Interviewer: The target is a bacterial DinB-like domain-containing protein, with this sequence: MLASLPYADLVGAQDPLSLLASTPTRIAALVRGWDARRWAGTYAPGKWTAAQLILHLAHDEIGWCNRVRLALTVEGYVVQPYDGARWVAQETPTDPETALAAYLALRRLNLTLYRRIPSDQRARPLPHPELGQISIDWILQTLAGHDLHHLRQLGP

The starting minibinder is: NEEVEELQEEYEELREDYNEEMNEALQAVENSGGSDSEKAEEKQEIVEYFEAKLLTVYAYYQRKIRKAQ

The predicted pose of the binder on its target:
Amino acid sequence: MLASLPYADLVGAQDPLSLLASTPTRIAALVRGWDARRWAGTYAPGKWTAAQLILHLAHDEIGWCNRVRLALTVEGYVVQPYDGARWVAQETPTDPETALAAYLALRRLNLTLYRRIPSDQRARPLPHPELGQISIDWILQTLAGHDLHHLRQLGP
Amino acid sequence: NEEVEELQEEYEELREDYNEEMNEALQAVENSGGSDSEKAEEKQEIVEYFEAKLLTVYAYYQRKIRKAQ
């Protein structure tokens, strides 16, 4: 049984790889020239600062693309969950320029990989202990939607 | 270094502004009509909210000062 797609409404019929290529540029353009007060801003009470949100994006580039790499190279690979909120807490404070640079650089590397994965390999089931069965296609669509979700939170 | 001094002054001013904002918010909760437990919970949320802002501002200026040195 395949896991549901958490961002299906946001992604719609759009190509996940096209989104993954464009959303980092949109995020970088949005935050260009932000000062300390803007980086300390939150989109709602009790939520992360914008700096923490960018750190979270960088963390997910690390975590999700590691899963893609292991799915391609380790027979019988089962996805290991991680707690993104605990990662952000552990690494706060991290300046937003460092976090943004990491996010952009990792996305460039990861796209080089994603574009070369054959469609039959992207469709293969991957067990996730909490979500059930996912796939690399599921991961790519979810990452694309995740970018769109947080782009809305950073935006005006 | 003039740039470092300016950045440190900017940081201290913003830090003071956030601490003043936090203290005002804490006082408003204290003066509200809620129960003692509701006030304690709201105050904790306010402290966490401003601590995240203060840490962000600190990290922002720490990096800029390091680059200017």

Where do they meet?

Designer: The binder's second helix lies across target Ala36, Trp39 and Ala40 and reaches the stretch from Thr92 to Glu97. Its first helix pairs Asp17 and Glu21 with target Arg37. The structures are models, so every effect on binding is a prediction.

Interviewer: Start with M22R and L55Q. Binder Met22 has no lasting target contact, while Leu55 rests against target Thr92 and Pro93. Do these mutations damage binding?

Designer: They don't; predicted binding is stable, and the starting design remains the running best. Arg22 stays clear of the target, and Gln55 keeps leucine's partners, probably through its own methylene groups.

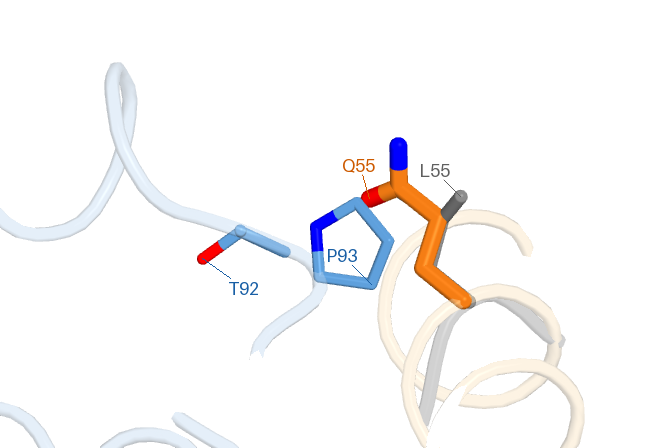
L55Q beside target Thr92 and Pro93, with the old side chain gray, the new one orange and target residues blue. Each close-up shows one of several predicted models, with close polar atoms joined by dashes; the description keeps to bonds found in a majority of the models.

Interviewer: Binder Glu21 forms a salt bridge with target Arg37, and Ala52 grazes target Thr49 and Gln52. Evaluate E21P with A52I: better, worse or equivalent?

Designer: A worse binder, by prediction, so neither is kept. The bridge disappears, as does binder Tyr18's contact with target Ala40, while Ile52 adds only a brush with target Thr92. Proline may disturb the first helix, though the mutations aren't separated here.

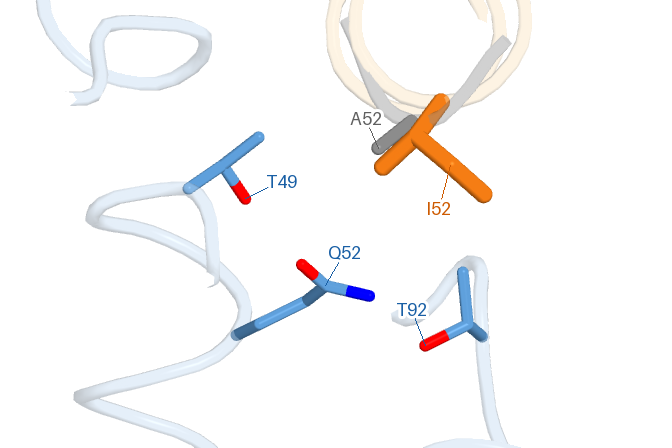
A52I with target Thr49, Gln52 and Thr92.

Interviewer: Binder Thr56 sits against target Trp39, Ala40, Thr49 and Ala51, hydrogen-bonding to Thr49. How does T56V, together with L55Q beside target Thr92 and Pro93, compare with the running best?

Designer: Its computed affinity matches closely, so nothing is adopted. Val56 loses the hydrogen bond but keeps the packing, and Gln55 retains only target Pro93. Valine resembles threonine in shape, which may matter more here than the hydroxyl.

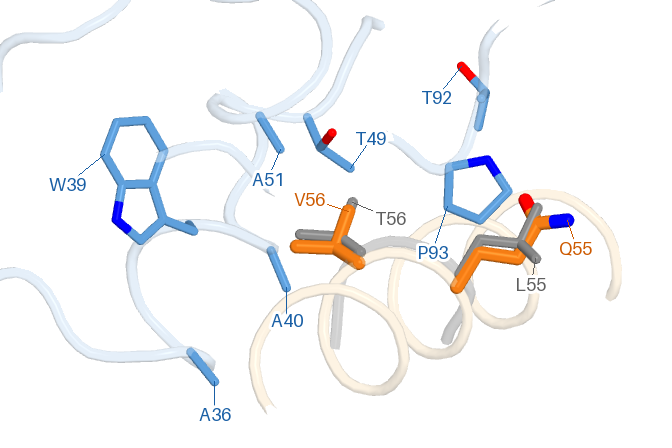
T56V and L55Q with target Trp39, Ala40, Thr49, Ala51, Thr92 and Pro93.

Interviewer: Binder Tyr60 lies against target Asp35, Ala36 and Trp39. Would Y60W, with A52I at the lightly touching position 52, strengthen the grip?

Designer: No, the modelled grip weakens, and both are dropped. Trp60 reaches target Pro96 too, but binder Thr56 loses target Thr49, and Leu55 loses target Thr92. Enlarging both side chains may shift how the helix sits.

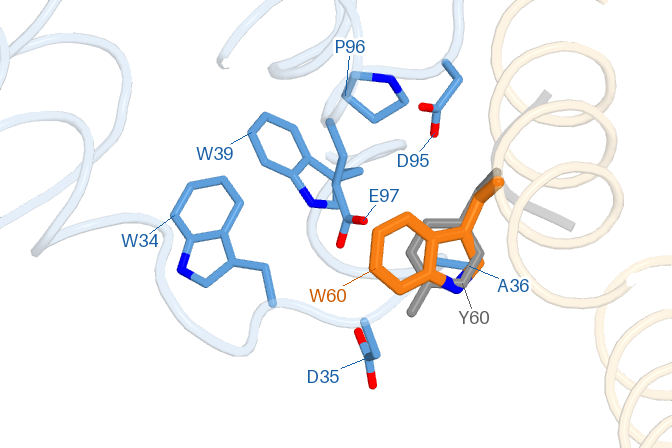
Y60W with target Asp35, Ala36, Trp39 and Pro96.

Interviewer: Binder Arg63 forms salt bridges with target Asp95 and Glu97 and a hydrogen bond with Thr98. Does R63A, combined with Y60W at that same Tyr60, leave binding intact?

Designer: Yes, and predicted binding improves, making this the running best. Trp60 adds target Pro96 and a hydrogen bond to Glu97, while Ala63 touches Asp95. Binder Lys64 now pairs with Glu97, and Val57 meets target Ala36. Removing arginine may let the indole and lysine settle against Glu97, but neither mutation earns the credit alone.

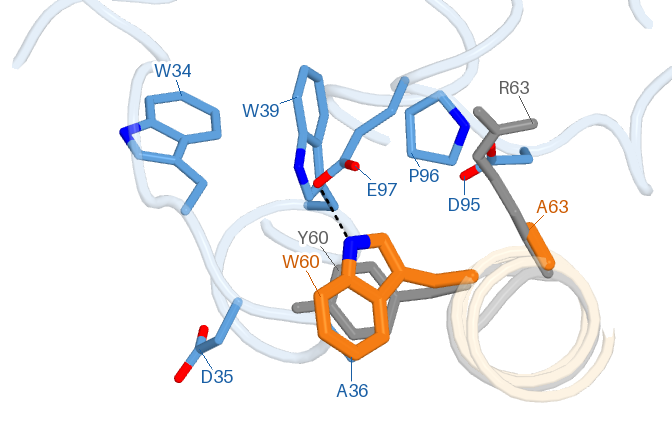
Y60W and R63A with target Trp39, Asp95, Pro96 and Glu97.

Interviewer: Binder Leu14 leans on target Ala36 and Arg37, and Ala59 on target Pro93 and Thr94. Assess whether L14K with A59L damages binding.

Designer: It does; predicted binding suffers badly, and the pair is discarded. The model can't place this variant reliably, so its contacts are unknown. Lysine could be repelled by target Arg37, or leucine could be too bulky against the loop.

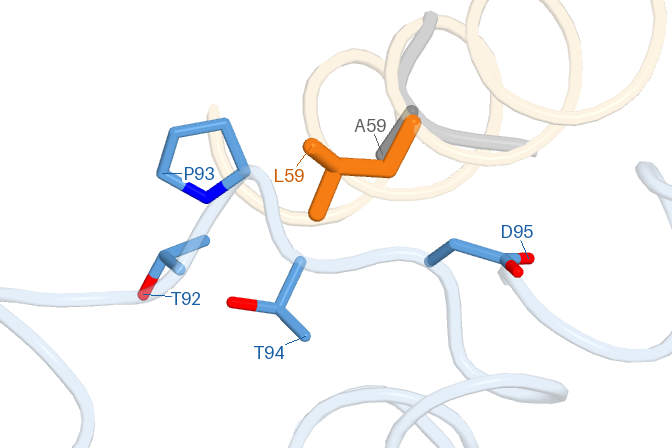
A59L near target Pro93 and Thr94, with the variant laid onto the earlier design's pose.

Interviewer: In the running best, binder Tyr49 touches target Thr42 and Gly46, and Val57 touches target Ala36. Is Y49N with V57L better, worse or equivalent?

Designer: Far worse in the prediction, so neither stays. Asn49 hydrogen-bonds to the backbone of target Gly46, but Leu57 only skims Ala36. Binder Leu14 loses Ala36 too, and Trp60 loses its bond to target Glu97. The longer leucine may upset the packing around Ala36, although asparagine could contribute.

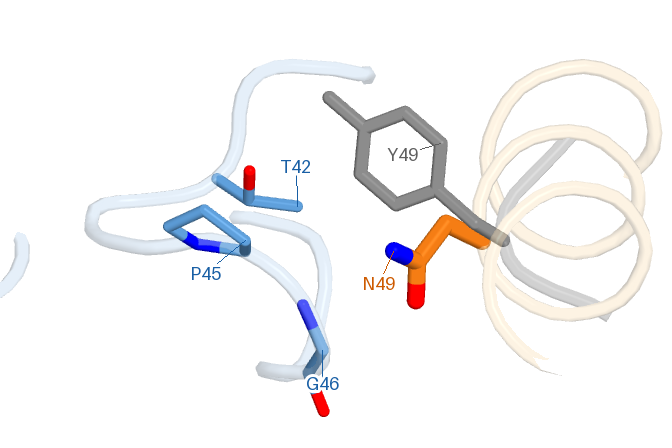
Y49N with target Thr42, Pro45 and Gly46.

Interviewer: Binder Tyr18 rests on target Ala40. How does Y18F compare when joined by A52I, near target Thr49 and Gln52, and L55Q, beside Thr92 and Pro93?

Designer: It comes out level in predicted affinity, and the running best stands. Phe18 keeps target Ala40 and adds Arg37, while Gln55 loses target Thr92 and binder Thr56 loses its hydrogen bond. Small gains and losses may cancel.

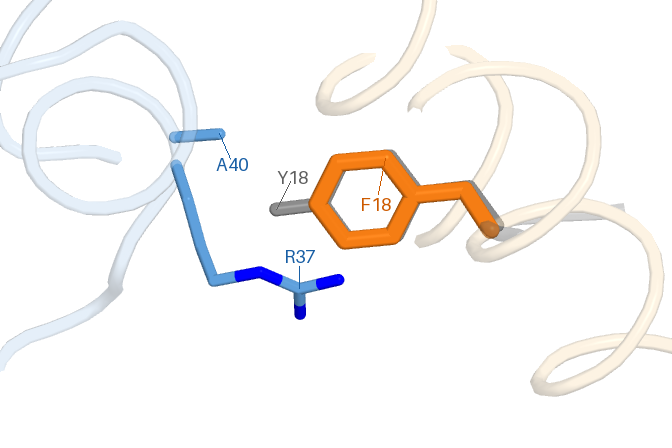
Y18F with target Arg37 and Ala40.

Interviewer: Y49A removes the ring beside target Thr42 and Gly46. W60Y replaces the indole touching target Asp35, Ala36, Trp39, Pro96 and Glu97. Would they strengthen the grip?

Designer: No, computed binding stays roughly where it was, and the variant isn't kept. Ala49 makes no steady contact, Tyr60 loses target Pro96 and Glu97, and binder Lys64 loses its bridge. The contacts don't explain why this costs so little, but neither Tyr49 nor Trp60 looks indispensable.

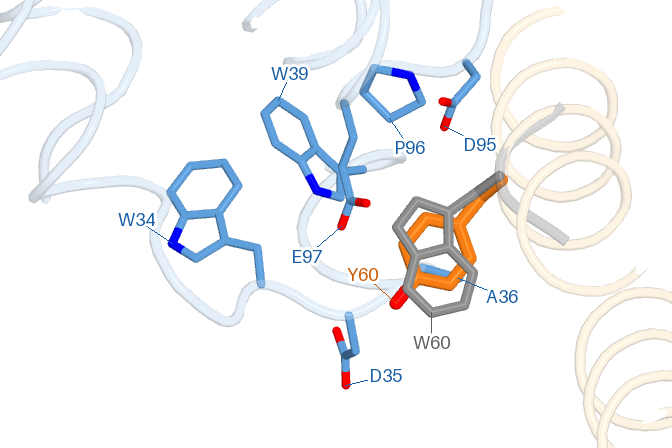
W60Y with target Asp35, Ala36, Trp39, Pro96 and Glu97.

Interviewer: Now combine Y18F, S37K and Y49A. Binder Tyr18 meets target Ala40, Tyr49 meets target Thr42 and Gly46, and binder Ser37 has no steady partner. Is binding left intact?

Designer: Yes, and it's predicted to improve, so all three enter the running best. Phe18 still rests on target Ala40, while Lys37 and Ala49 hold no lasting contact. No new interaction accounts for the gain, and I can't assign it to one mutation.

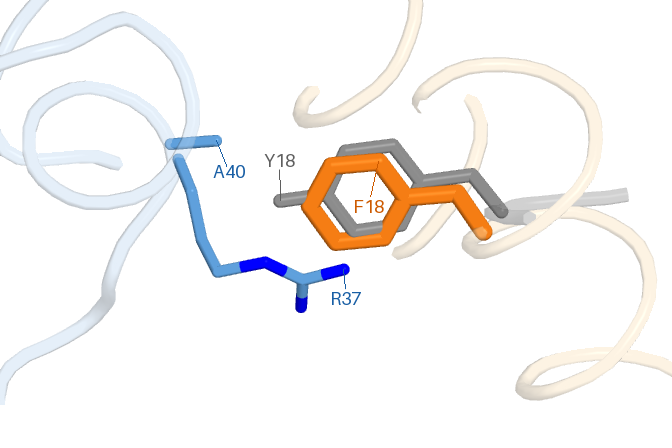
Y18F alongside target Arg37 and Ala40.

Interviewer: Binder Lys53 lies against target Ala40 and hydrogen-bonds to its backbone, and Lys64 pairs with target Glu97. Do K53S and K64Y damage binding?

Designer: They do, severely, according to the prediction, and both are rejected. No dependable arrangement of the complex emerges. Serine is probably too short to reach that backbone, and tyrosine can't form a salt bridge. Since Lys64's bridge vanished harmlessly earlier, I suspect position 53 more, without proof.

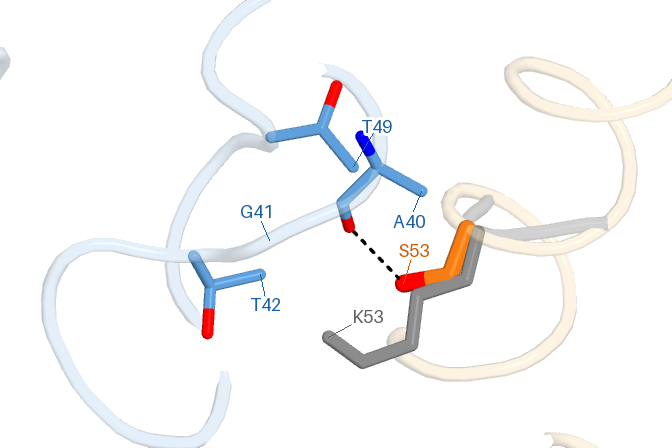
K53S with target Ala40, Gly41, Thr42 and Thr49.

Interviewer: Binder Leu55 sits on target Thr92 and Pro93, and Tyr61 on target Ala36. Evaluate L55M with Y61W: better, worse or equivalent?

Designer: A much worse binder in the model, so the running best is unchanged. Met55 keeps leucine's contacts, but Trp61 leaves Ala36, and neighboring Trp60 loses target Trp39, Pro96 and Glu97. A new bridge from binder Lys67 to Glu97 doesn't compensate. The larger ring at 61 is the likelier cause.

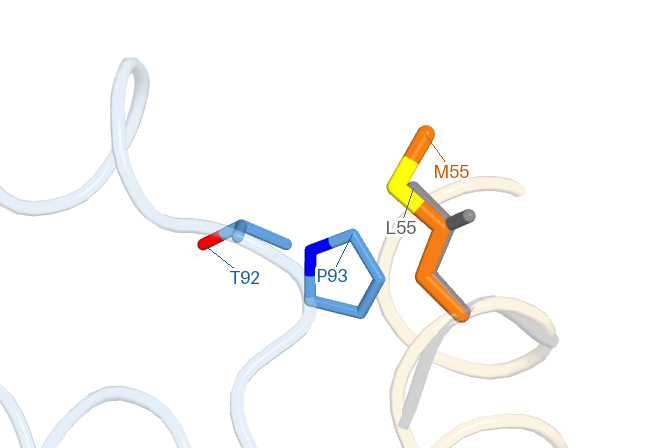
L55M with target Thr92 and Pro93.

Interviewer: Binder Val47 has no steady target contact, and Ala52 just reaches target Thr49 and Gln52. How does V47T with A52I compare with the running best?

Designer: The predicted affinities are close, and neither mutation carries forward. Thr47 stays off the target. Ile52 brushes target Thr92, while binder Leu55 loses that residue and Ala59 loses target Thr94. The extra bulk seems to trade one contact for others.

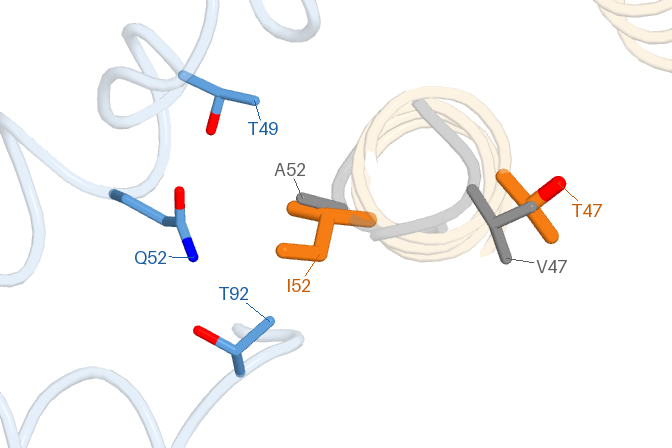
A52I and V47T, with target Thr49, Gln52 and Thr92.

Interviewer: Binder Glu48 lacks a lasting partner, while Thr56 nestles against target Trp39, Ala40 and Ala51 and hydrogen-bonds to Thr49. Would E48K with T56V strengthen the grip?

Designer: Yes, it strengthens predicted binding and becomes the running best. Val56 keeps the packing without the hydrogen bond, and Lys48 makes no steady contact. A nonpolar side chain plausibly suits that patch, but T56V brought no gain alongside L55Q, so the charge reversal at 48 may matter too.

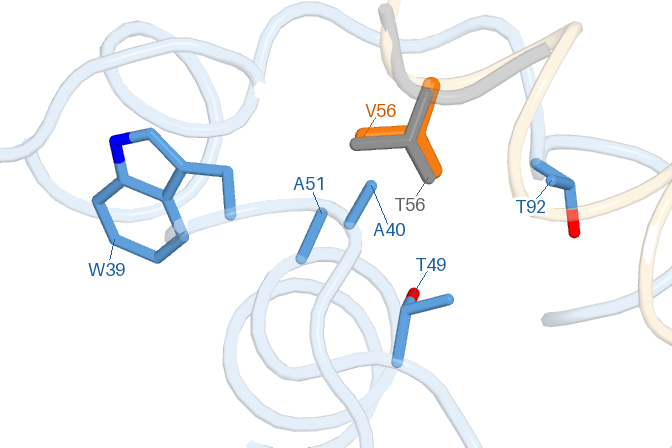
T56V with target Trp39, Ala40, Thr49 and Ala51.

Interviewer: Binder Gln44 has no regular target contact, Ala52 now grazes target Gln52 and Thr92, and Leu55 touches target Thr92 and Pro93. Do Q44A, A52I and L55Q leave binding intact?

Designer: Yes, essentially untouched in the prediction, so they aren't adopted. Ala44 stays clear, Ile52 adds a faint touch on target Thr49, and Gln55 keeps only Pro93. This edge of the interface appears forgiving.

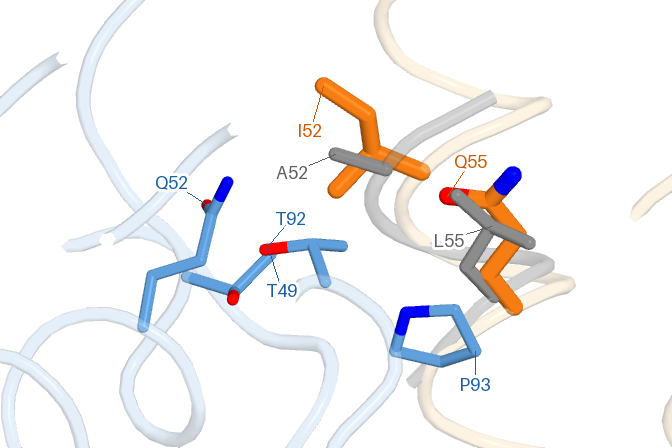
L55Q and A52I with target Thr49, Gln52, Thr92 and Pro93.

Interviewer: Binder Val57 contacts target Ala36. Assess whether V57A, with A52I beside target Gln52 and Thr92, damages binding.

Designer: It doesn't; computed binding holds steady, and the running best stays. Ala57 only skims Ala36, and Ile52's contacts remain slight. Given the earlier leucine variant, position 57 may tolerate shrinking better than growing.

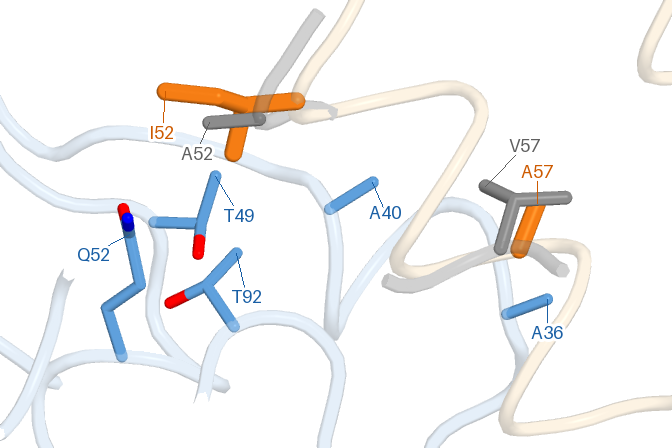
A52I and V57A with target Ala36, Thr49, Gln52 and Thr92.

Interviewer: Take Q44A and A52I without L55Q, again replacing the noncontacting Gln44 and the lightly touching Ala52. Better, worse or equivalent?

Designer: Equivalent by prediction, so neither is kept. Ala44 contacts nothing steadily, and Ile52 brushes target Thr49, Gln52 and Thr92. Binder Leu55 again loses Thr92, and Ala59 loses target Thr94, suggesting that isoleucine nudges the helix away from the loop.

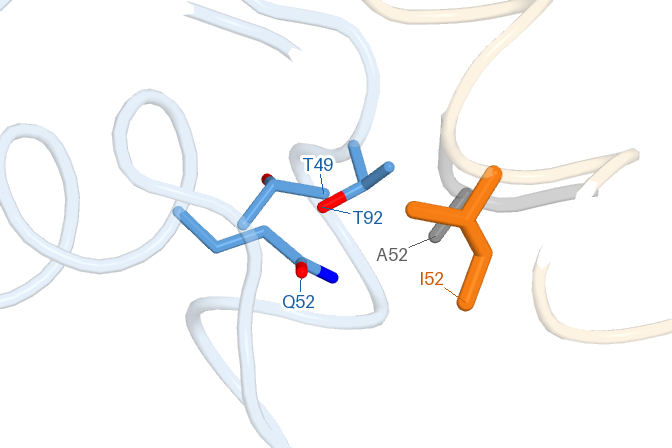
A52I beside target Thr49, Gln52 and Thr92.

Interviewer: Which design is best overall?

Designer: The one carrying Y18F, S37K, E48K, Y49A, T56V, Y60W and R63A. It is predicted to bind far better than the start, with a confidently modelled interface. Its sequence is: NEEVEELQEEYEELREDFNEEMNEALQAVENSGGSDKEKAEEKQEIVKAFEAKLLVVYAWYQAKIRKAQ

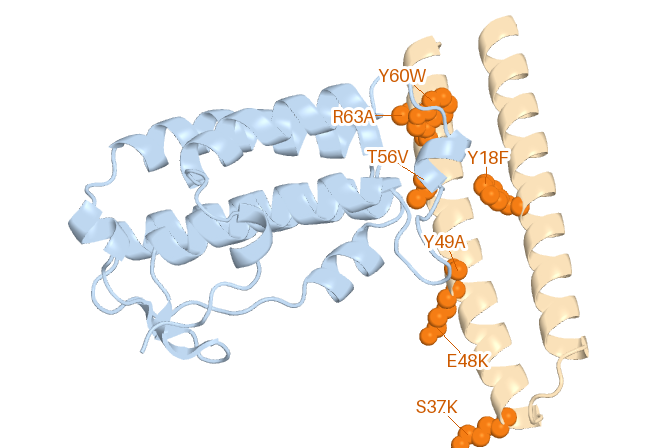
The final complex, with the target pale blue, the binder pale orange and side chains that differ from the start as orange spheres.

Interviewer: What does this target want from a binder?

Designer: The predictions favor close, largely nonpolar packing over target Ala36, Trp39 and Ala40. On the binder, that means Leu14, an aromatic ring at 18, valine or threonine at 56, a small residue at 57, tryptophan or tyrosine at 60, and Tyr61. Binder Leu55, Ala59 and Ala63 line the target loop from Thr92 to Asp95, with glutamine tolerated at 55.

Around that core, they favor keeping binder Asp17 and Glu21 against target Arg37, and Lys53 on the backbone of target Ala40. Binder Lys64 complements target Glu97, though that bridge seems dispensable, as do the original contacts of binder Tyr49 and Arg63.

Isoleucine at 52 offers no evident gain. The predictions caution against proline in the first helix, lysine at 14, shortening Lys53, and extra bulk at 57, 59 or 61, although each of those warnings rests on a variant with a second mutation.